Mutating a minibinder against a putative deoxycytidylate deaminase

Target, a putative deoxycytidylate deaminase: MSKHKHIWTKIRMSQQLAQASPCPRAKVGAMLFQPDTWVTLADGYNGAPRGGGDLCGGTVCHRDEQKIVSGTRVEVGCHHAEANAICNAARYGHATKGAWLVVTRPPCLNCAKLIHHAGITQVYTTKHDRDSPGCAYLIEHNITVISWE

Starting binder: GVEEKIKKLKEIMQKLYDELGYGPFDPNDTKSESRNVIRQLYNMVKNYITGSRPPTPKQIENTLDGVMMADPKLTEEKKKEFAKELVDLLKQ

Folding the sequences together gives this model.
């Protein structure tokens, strides 16, 4: 049961991290960690890339400006929490091969491809449609997806 | 052969279902998170038997940890037993 205590700690930390997101549509947190030592490698929340202001358009949400329906898959909008976490690991020199990810919303297909390429081997997320394109991609590539709800 | 290995895999999955009180194993059942994770484990091992890339023993154990997290009726001792059975099946 000690492994589950560590996982739940990462889940709660990710949920708290999500509260830092300035996004008016959804607040998402992500944590990358080493499964053998439980050391956090990087974290992230959805928002503009580092240095780009709080929101994807600086002080405004580009999706709101362009009247994009929430959840629409377009190139406009903030970086997703898991993408920011992966990029933070790269920026600060932390290898992601073999890492596990907690993310407080199911990854989209684009982020699932990043997760796969980063060498992440297991994903914990909230309840999701088991057939969603992102989760289906991960499962197809033997990346286990576990929901905590 | 492949068919015999898949039959043995299904037998191991049925033992896992029995440990959790679920009834007949259904490889498409996602009624609960534990069943969904068991489905992922089944497909991971089946895909290797049919020629896909092999899971590592660590991946098998980690996926069983996910089952145990979703349904704590799976004990650590039983998890280790199922992990061993699946790893042994891959070695045949």
């Amino acid at each position: 049961m000690s492994k589950h205590k560590h996982i739940w700690t990462k889940i709660r930390m990710s949920q708290q991290l999500a509260q830092a997101s300035p996004c008016p549509r959804a607040k998402v947190g992500a944590m990358l960690f080493q499964p053998d030592t439980w050391v956090t490698l990087a974290d992230g929340y959805n928002g503009a890339p580092r240095g780009g202001g709080d929101l994807c358009g600086g002080t405004v949400c580009h999706r709101d400006e362009q009247k994009i329906v929430s959840g629409t898959r377009v190139e406009v909008g903030c970086h997703h929490a898991e993408a920011n976490a992966i990029c933070n690991a790269a920026r600060y020199g932390h290898a992601t091969k073999g890492a596990w990810l907690v993310v407080t919303r199911p990854p989209c297909l684009n982020c699932a491809k990043l997760i796969h390429h980063a060498g992440i081997t297991q994903v914990y997320t909230t309840k999701h449609d088991r057939d969603s394109p992102g989760c289906a991609y991960l499962i197809e590539h033997n990346i286990t997806v576990i929901s905590w709800e | 052969g492949v068919e015999e290995k898949i039959k043995k895999l299904k037998e191991i999955m049925q033992k896992l279902y029995d440990e959790l009180g679920y009834g007949p194993f259904d490889p498409n059942d996602t009624k609960s998170e534990s069943r969904n994770v068991i489905r992922q484990l089944y497909n991971m091992v089946k895909n290797y038997i049919t020629g896909s890339r092999p899971p590592t023993p660590k991946q098998i154990e980690n996926t069983l940890d996910g089952v145990m997290m979703a349904d704590p009726k799976l004990t650590e001792e039983k998890k280790k037993e199922f992990a061993k059975e699946l790893v042994d099946l891959l070695k045949q």

All structures and mutation effects here are computed predictions, not experimental measurements.

1. The starting binder is the first reference, and its loop residue Pro55 has no steady contact with the target. Is P55V predicted to make this binder stickier?

Result: Yes, stickier. Val55 has no steady contact either, but nearby binder Arg53 gains a salt bridge to target Glu140 and packing against His141, while the backbone of binder Pro54 hydrogen-bonds to target Asn142. Removing a rigid proline may let the loop settle against the target. This variant becomes the reference.

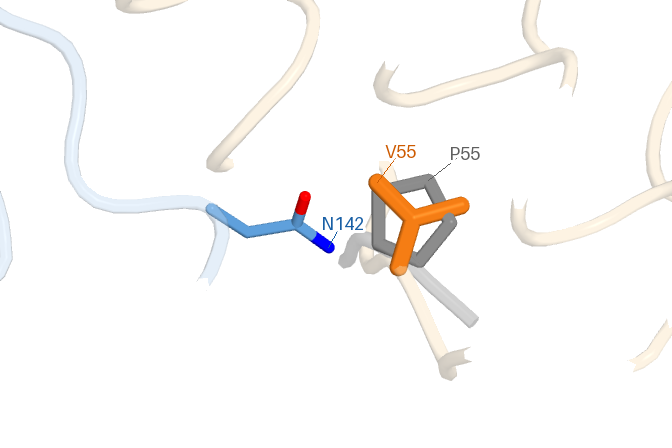
P55V near target Asn142, with the old side chain gray, the new one orange and the target's residues blue. Each close-up shows one of several predicted models, with close polar atoms joined by dashes; the discussion ignores those that don't recur across predictions.

2. Binder Pro72, also in a loop, makes no lasting target contact. With P72K, is predicted binding tightened or loosened?

Result: Seemingly neither. Lys72 finds no partner, suggesting that this position lies outside the interface. Binder Met44 loses its contact with target Asn142 at no evident cost. The reference stays.

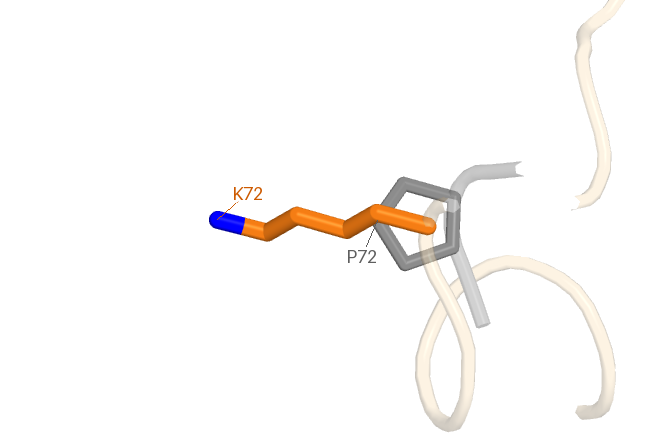
P72K, with no target residue close enough to draw.

3. Met69, in binder helix 3, rests against target His4, Ile7, Trp8 and Tyr124. Is modelled binding enhanced by the M69F variant?

Result: Yes, enhanced. Phe69 keeps those partners and reaches target Ile146 and Trp148, so its ring probably fills this largely aromatic and nonpolar patch better. Elsewhere the binder gains contacts with target Ile146 and Gln122 and gives up some with His4. M69F is carried forward.

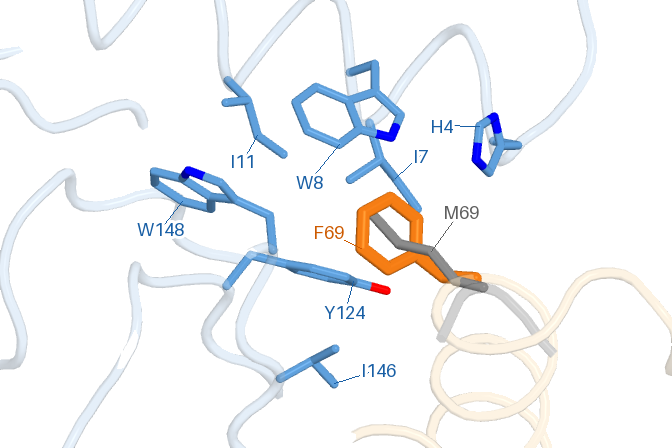
M69F among target His4, Ile7, Trp8, Ile11, Tyr124, Ile146 and Trp148.

4. Binder loop residue Arg53 lies against target Glu140, forming a salt bridge and a hydrogen bond to its backbone. Is the effect of R53S on computed affinity positive, negative, or null?

Result: Essentially null. Ser53 loses these interactions and only grazes target Asn142. The charge pair may be worth little because water competes for both partners. The reference keeps Arg53.

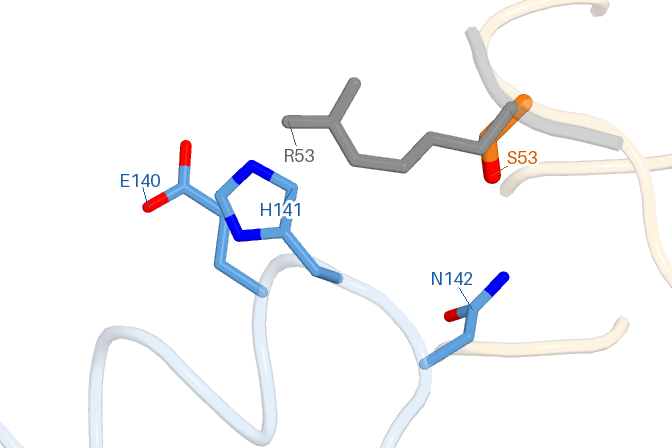
R53S beside target Glu140, His141 and Asn142.

5. Binder loop residue Thr30 brushes target Arg130. Asn62, in binder helix 3, leans on target Trp100 and hydrogen-bonds through its own backbone to target Gln122. Are T30S and N62D together expected to make the binder stickier?

Result: Yes, stickier. Ser30 has no steady contact and Asp62 keeps the same partners, so the contacts do not explain the gain, and neither mutation can be credited alone. Both enter the reference.

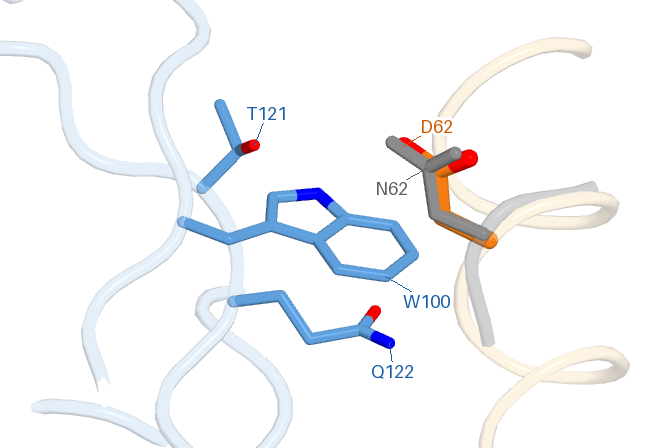
N62D with target Trp100, Thr121 and Gln122.

6. Val37, in binder helix 2, sits against target Ile146. With V37N, is modelled binding tightened or loosened?

Result: Loosened greatly, by the look of it. Asn37 still meets Ile146, but the binder shifts. Its Glu33 loses contacts with target Ile146 and Ser147, and its Asp62 leaves target Trp100. New contacts, including a salt bridge from binder Arg39 to target Asp131, do not compensate. A polar amide probably suits the nonpolar isoleucine poorly. Val37 stays.

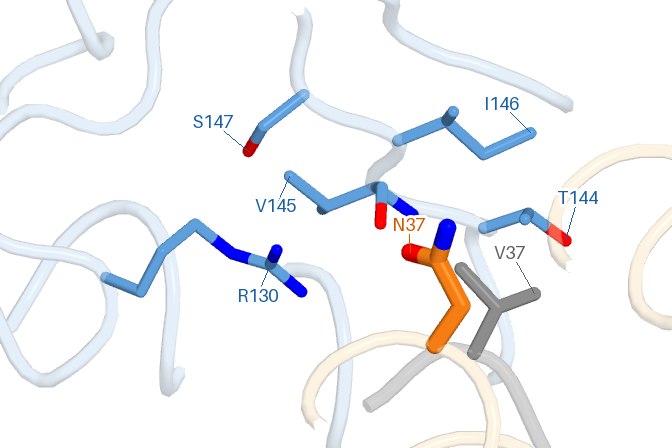
V37N with target Arg130 and Thr144 through Ser147.

7. Gly66, in binder helix 3, lies just within reach of target Gln122, Tyr124 and Ile146. Is predicted binding enhanced by the G66P variant?

Result: No, diminished. Pro66 presses on Ile146, while binder Val37, Thr63 and Phe69 lose packing with target Ile146, Thr144 and His4, respectively. Binder Ser30 does gain contacts with target Arg130 and Asp131. The added bulk likely crowds a close approach, and proline may also strain the helix. Gly66 stays.

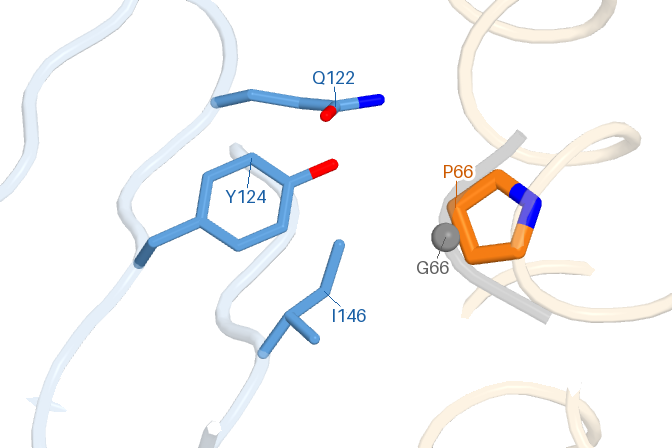
G66P facing target Gln122, Tyr124 and Ile146.

8. Glu33, in binder helix 2, touches target Ile146 and Ser147 and hydrogen-bonds to the latter's backbone. Glu76, in binder helix 4, skims target Lys3. Is the effect of E33Y with E76K on predicted affinity positive, negative, or null?

Result: Negative. Tyr33 spreads over target Lys127, Ser147, Trp148 and Glu149 without the hydrogen bond, and Lys76 has no steady partner. Binder Phe69 also loses target Ile11, which it touches in the current reference. The missing bond may matter, but this variant cannot separate the mutations. Neither is kept.

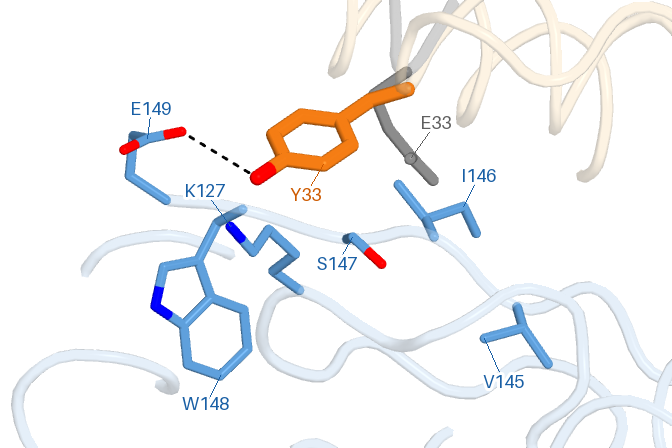
E33Y with target Lys127 and Val145 through Glu149.

9. Gln40, in binder helix 2, contacts target Ile139 and hydrogen-bonds to the backbone of target Val145. Binder Phe69 nestles among target His4, Ile7, Trp8, Ile11, Tyr124, Ile146 and Trp148. Do Q40W and F69H make the binder stickier in the prediction?

Result: No, far less sticky. The binder cannot be placed on the target with confidence, so its new contacts are unknown. Tryptophan may be too bulky, histidine too polar, or both. The reference is unchanged.

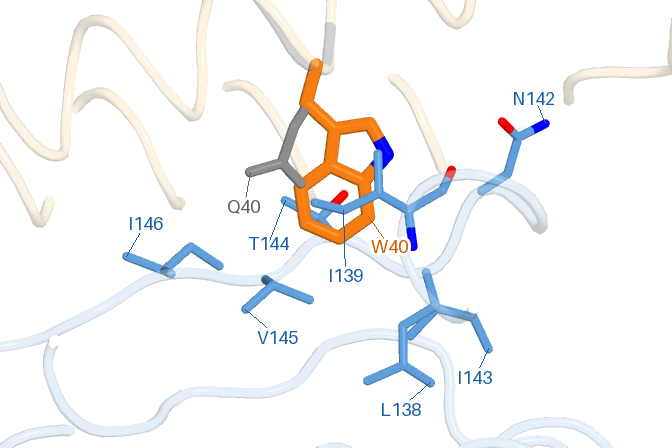
Q40W, with the variant laid onto the earlier design's pose, near target Ile139, Asn142 and Val145.

10. Binder Phe69 spans the patch between the target's N-terminal helix and its strands. With F69I, is computed binding tightened or loosened?

Result: Much loosened, by the look of it. Ile69 retains only target His4, Ile7 and Tyr124. Being nonpolar is apparently not enough, as the shorter, branched side chain lacks the ring's reach. Phe69 stays.

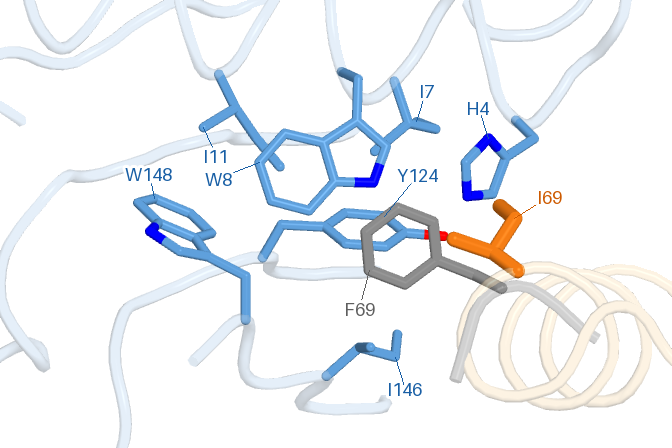
F69I among target His4, Ile7, Trp8, Ile11, Tyr124, Ile146 and Trp148.

11. Asp65, in binder helix 3, lies against target Lys3 in a salt bridge, a turn away from binder Phe69 in its aromatic patch. Is predicted binding enhanced by the variant with D65S and F69M?

Result: No, sharply diminished. Ser65 hardly reaches Lys3, and Met69 holds only target Ile7 and Tyr124. Variant 3 suggests that losing the ring contributes, while the salt bridge's share is unknown. Neither mutation is kept.

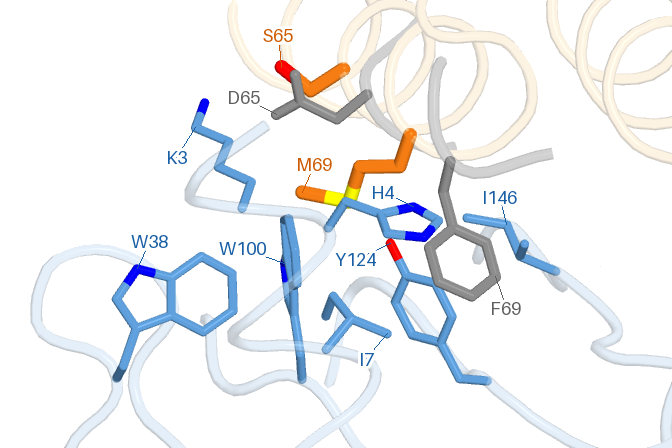
F69M and D65S near target Lys3, His4, Ile7, Tyr124 and Ile146.

12. Binder Arg53 pairs with both the charge and the backbone of target Glu140. Is the effect of R53E on modelled affinity positive, negative, or null?

Result: Essentially null. Glu53 merely brushes target Asn142, and binder Pro54 loses its hydrogen bond to that residue. With both serine and a reversed charge tolerated, these loop contacts seem dispensable, so they may not explain the gain from P55V. The reference stays.

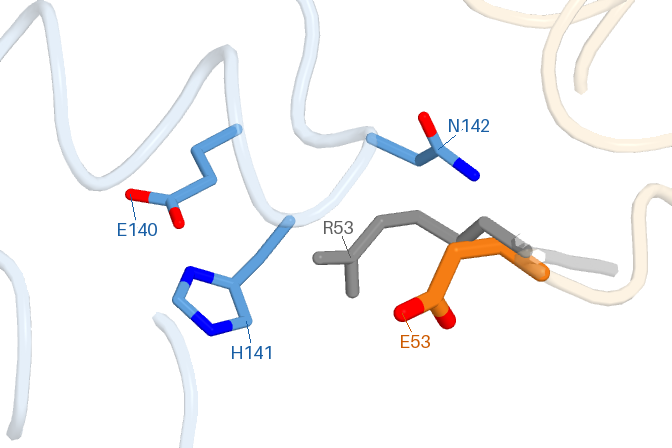
R53E beside target Glu140, His141 and Asn142.

13. Binder Glu33 lies along target Ile146 and Ser147, bonded to the Ser147 backbone. Is E33M predicted to make the binder stickier?

Result: No, less sticky. Met33 touches target Ser147, Trp148 and Glu149 but lacks the hydrogen bond. Binder Phe69 again loses target Ile11, although its backbone and that of binder Met68 gain bonds to target His4. As with Tyr33, new packing seems a poor substitute for a polar anchor. Glu33 stays.

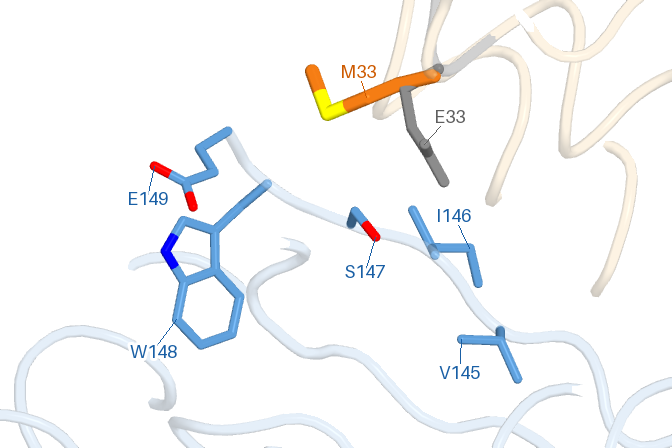
E33M along target Val145 through Glu149.

14. Lys58, in binder helix 3, has a glancing contact with target Asp36, while binder Phe69 fills the patch around target Trp8 and Tyr124. With K58Q and F69M, is predicted binding tightened or loosened?

Result: Greatly loosened, it appears. Gln58 has no steady contact, Met69 keeps only target His4, Ile7 and Tyr124, and binder Glu33 and Val37 come away from target Ile146. The lost ring is a likely contributor, though K58Q is not tested alone. Both mutations are dropped.

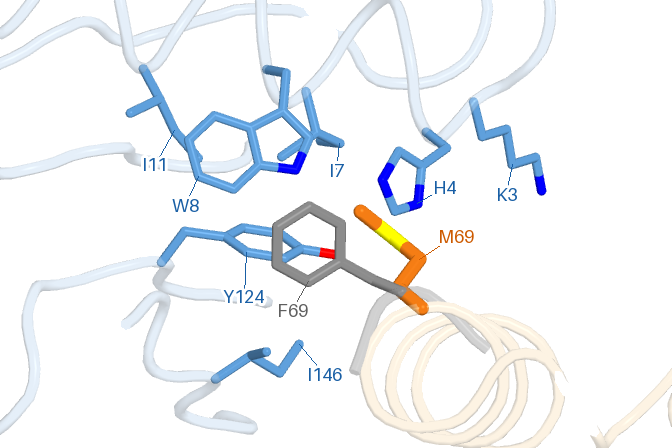
F69M near target His4, Ile7, Trp8, Ile11, Tyr124 and Ile146.

15. Binder Gln40 rests on target Ile139 and bonds to the backbone of target Val145. Is computed binding enhanced by the Q40R variant?

Result: No, strongly diminished. Arg40 makes the same contacts, so they do not explain the loss. The site may tolerate extra size or charge poorly. Gln40 stays.

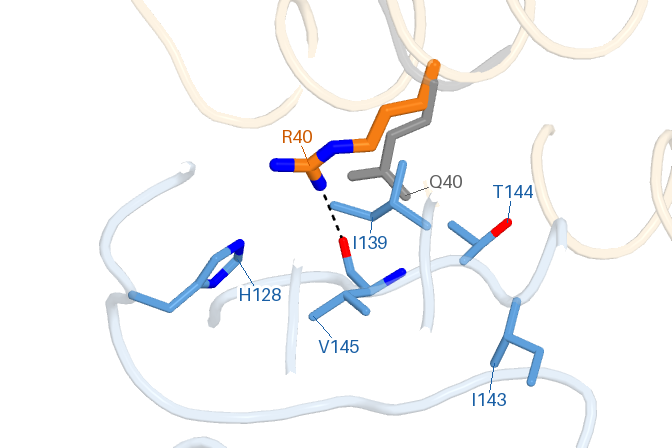
Q40R with target His128, Ile139 and Ile143 through Val145.

16. Binder Gly66 only grazes target Gln122, Tyr124 and Ile146. Is the effect of G66L on expected affinity positive, negative, or null?

Result: Strongly negative. Leu66 packs against each of them, but binder Thr63 loses its hydrogen bond to target Thr144, and binder Phe69 loses target Ile11. Binder Met68 gains contact with target His4. Like proline, leucine probably wedges its neighbors out of position. Gly66 stays.

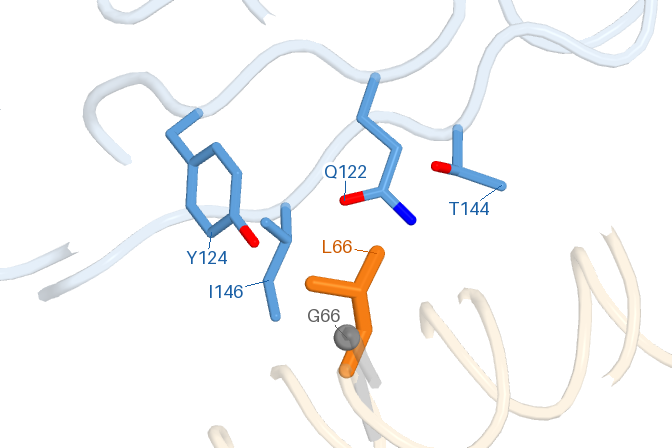
G66L facing target Gln122, Tyr124, Thr144 and Ile146.

The best design is variant 5, which carries T30S, P55V, N62D and M69F and is predicted to bind far better than the starting binder, with a confidently modelled interface.

Final binder: GVEEKIKKLKEIMQKLYDELGYGPFDPNDSKSESRNVIRQLYNMVKNYITGSRPVTPKQIEDTLDGVMFADPKLTEEKKKEFAKELVDLLKQ

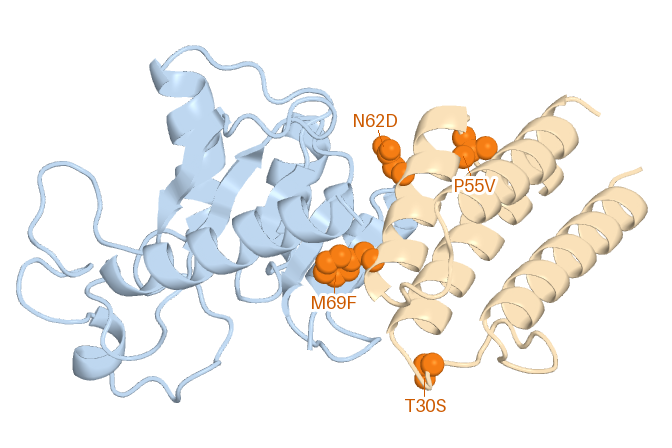
The final complex, with the target pale blue, the binder pale orange and the side chains changed by T30S, P55V, N62D and M69F as orange spheres.

Against this target, the predictions favor phenylalanine at binder position 69, reaching from target His4, Ile7, Trp8 and Ile11 across to Tyr124, Ile146 and Trp148. They favor glycine at binder position 66, where room seems scarce, and a nonpolar valine at 37 against target Ile146. Binder Glu33 and Gln40 supply polar side chains that hydrogen-bond to the target backbone at Ser147 and Val145. Binder Thr63 and Asp65 pair with target Thr144 and Lys3, though their separate worth is untested. Binder Val55, and Ser30 together with Asp62, are favored for less clear reasons, while positions 53 and 72 tolerate the mutations tried.

The predictions argue against giving the binder methionine or isoleucine at 69, bulk at 66, a polar amide at 37 or arginine at 40, and against trading the hydrogen bond at 33 for more packing.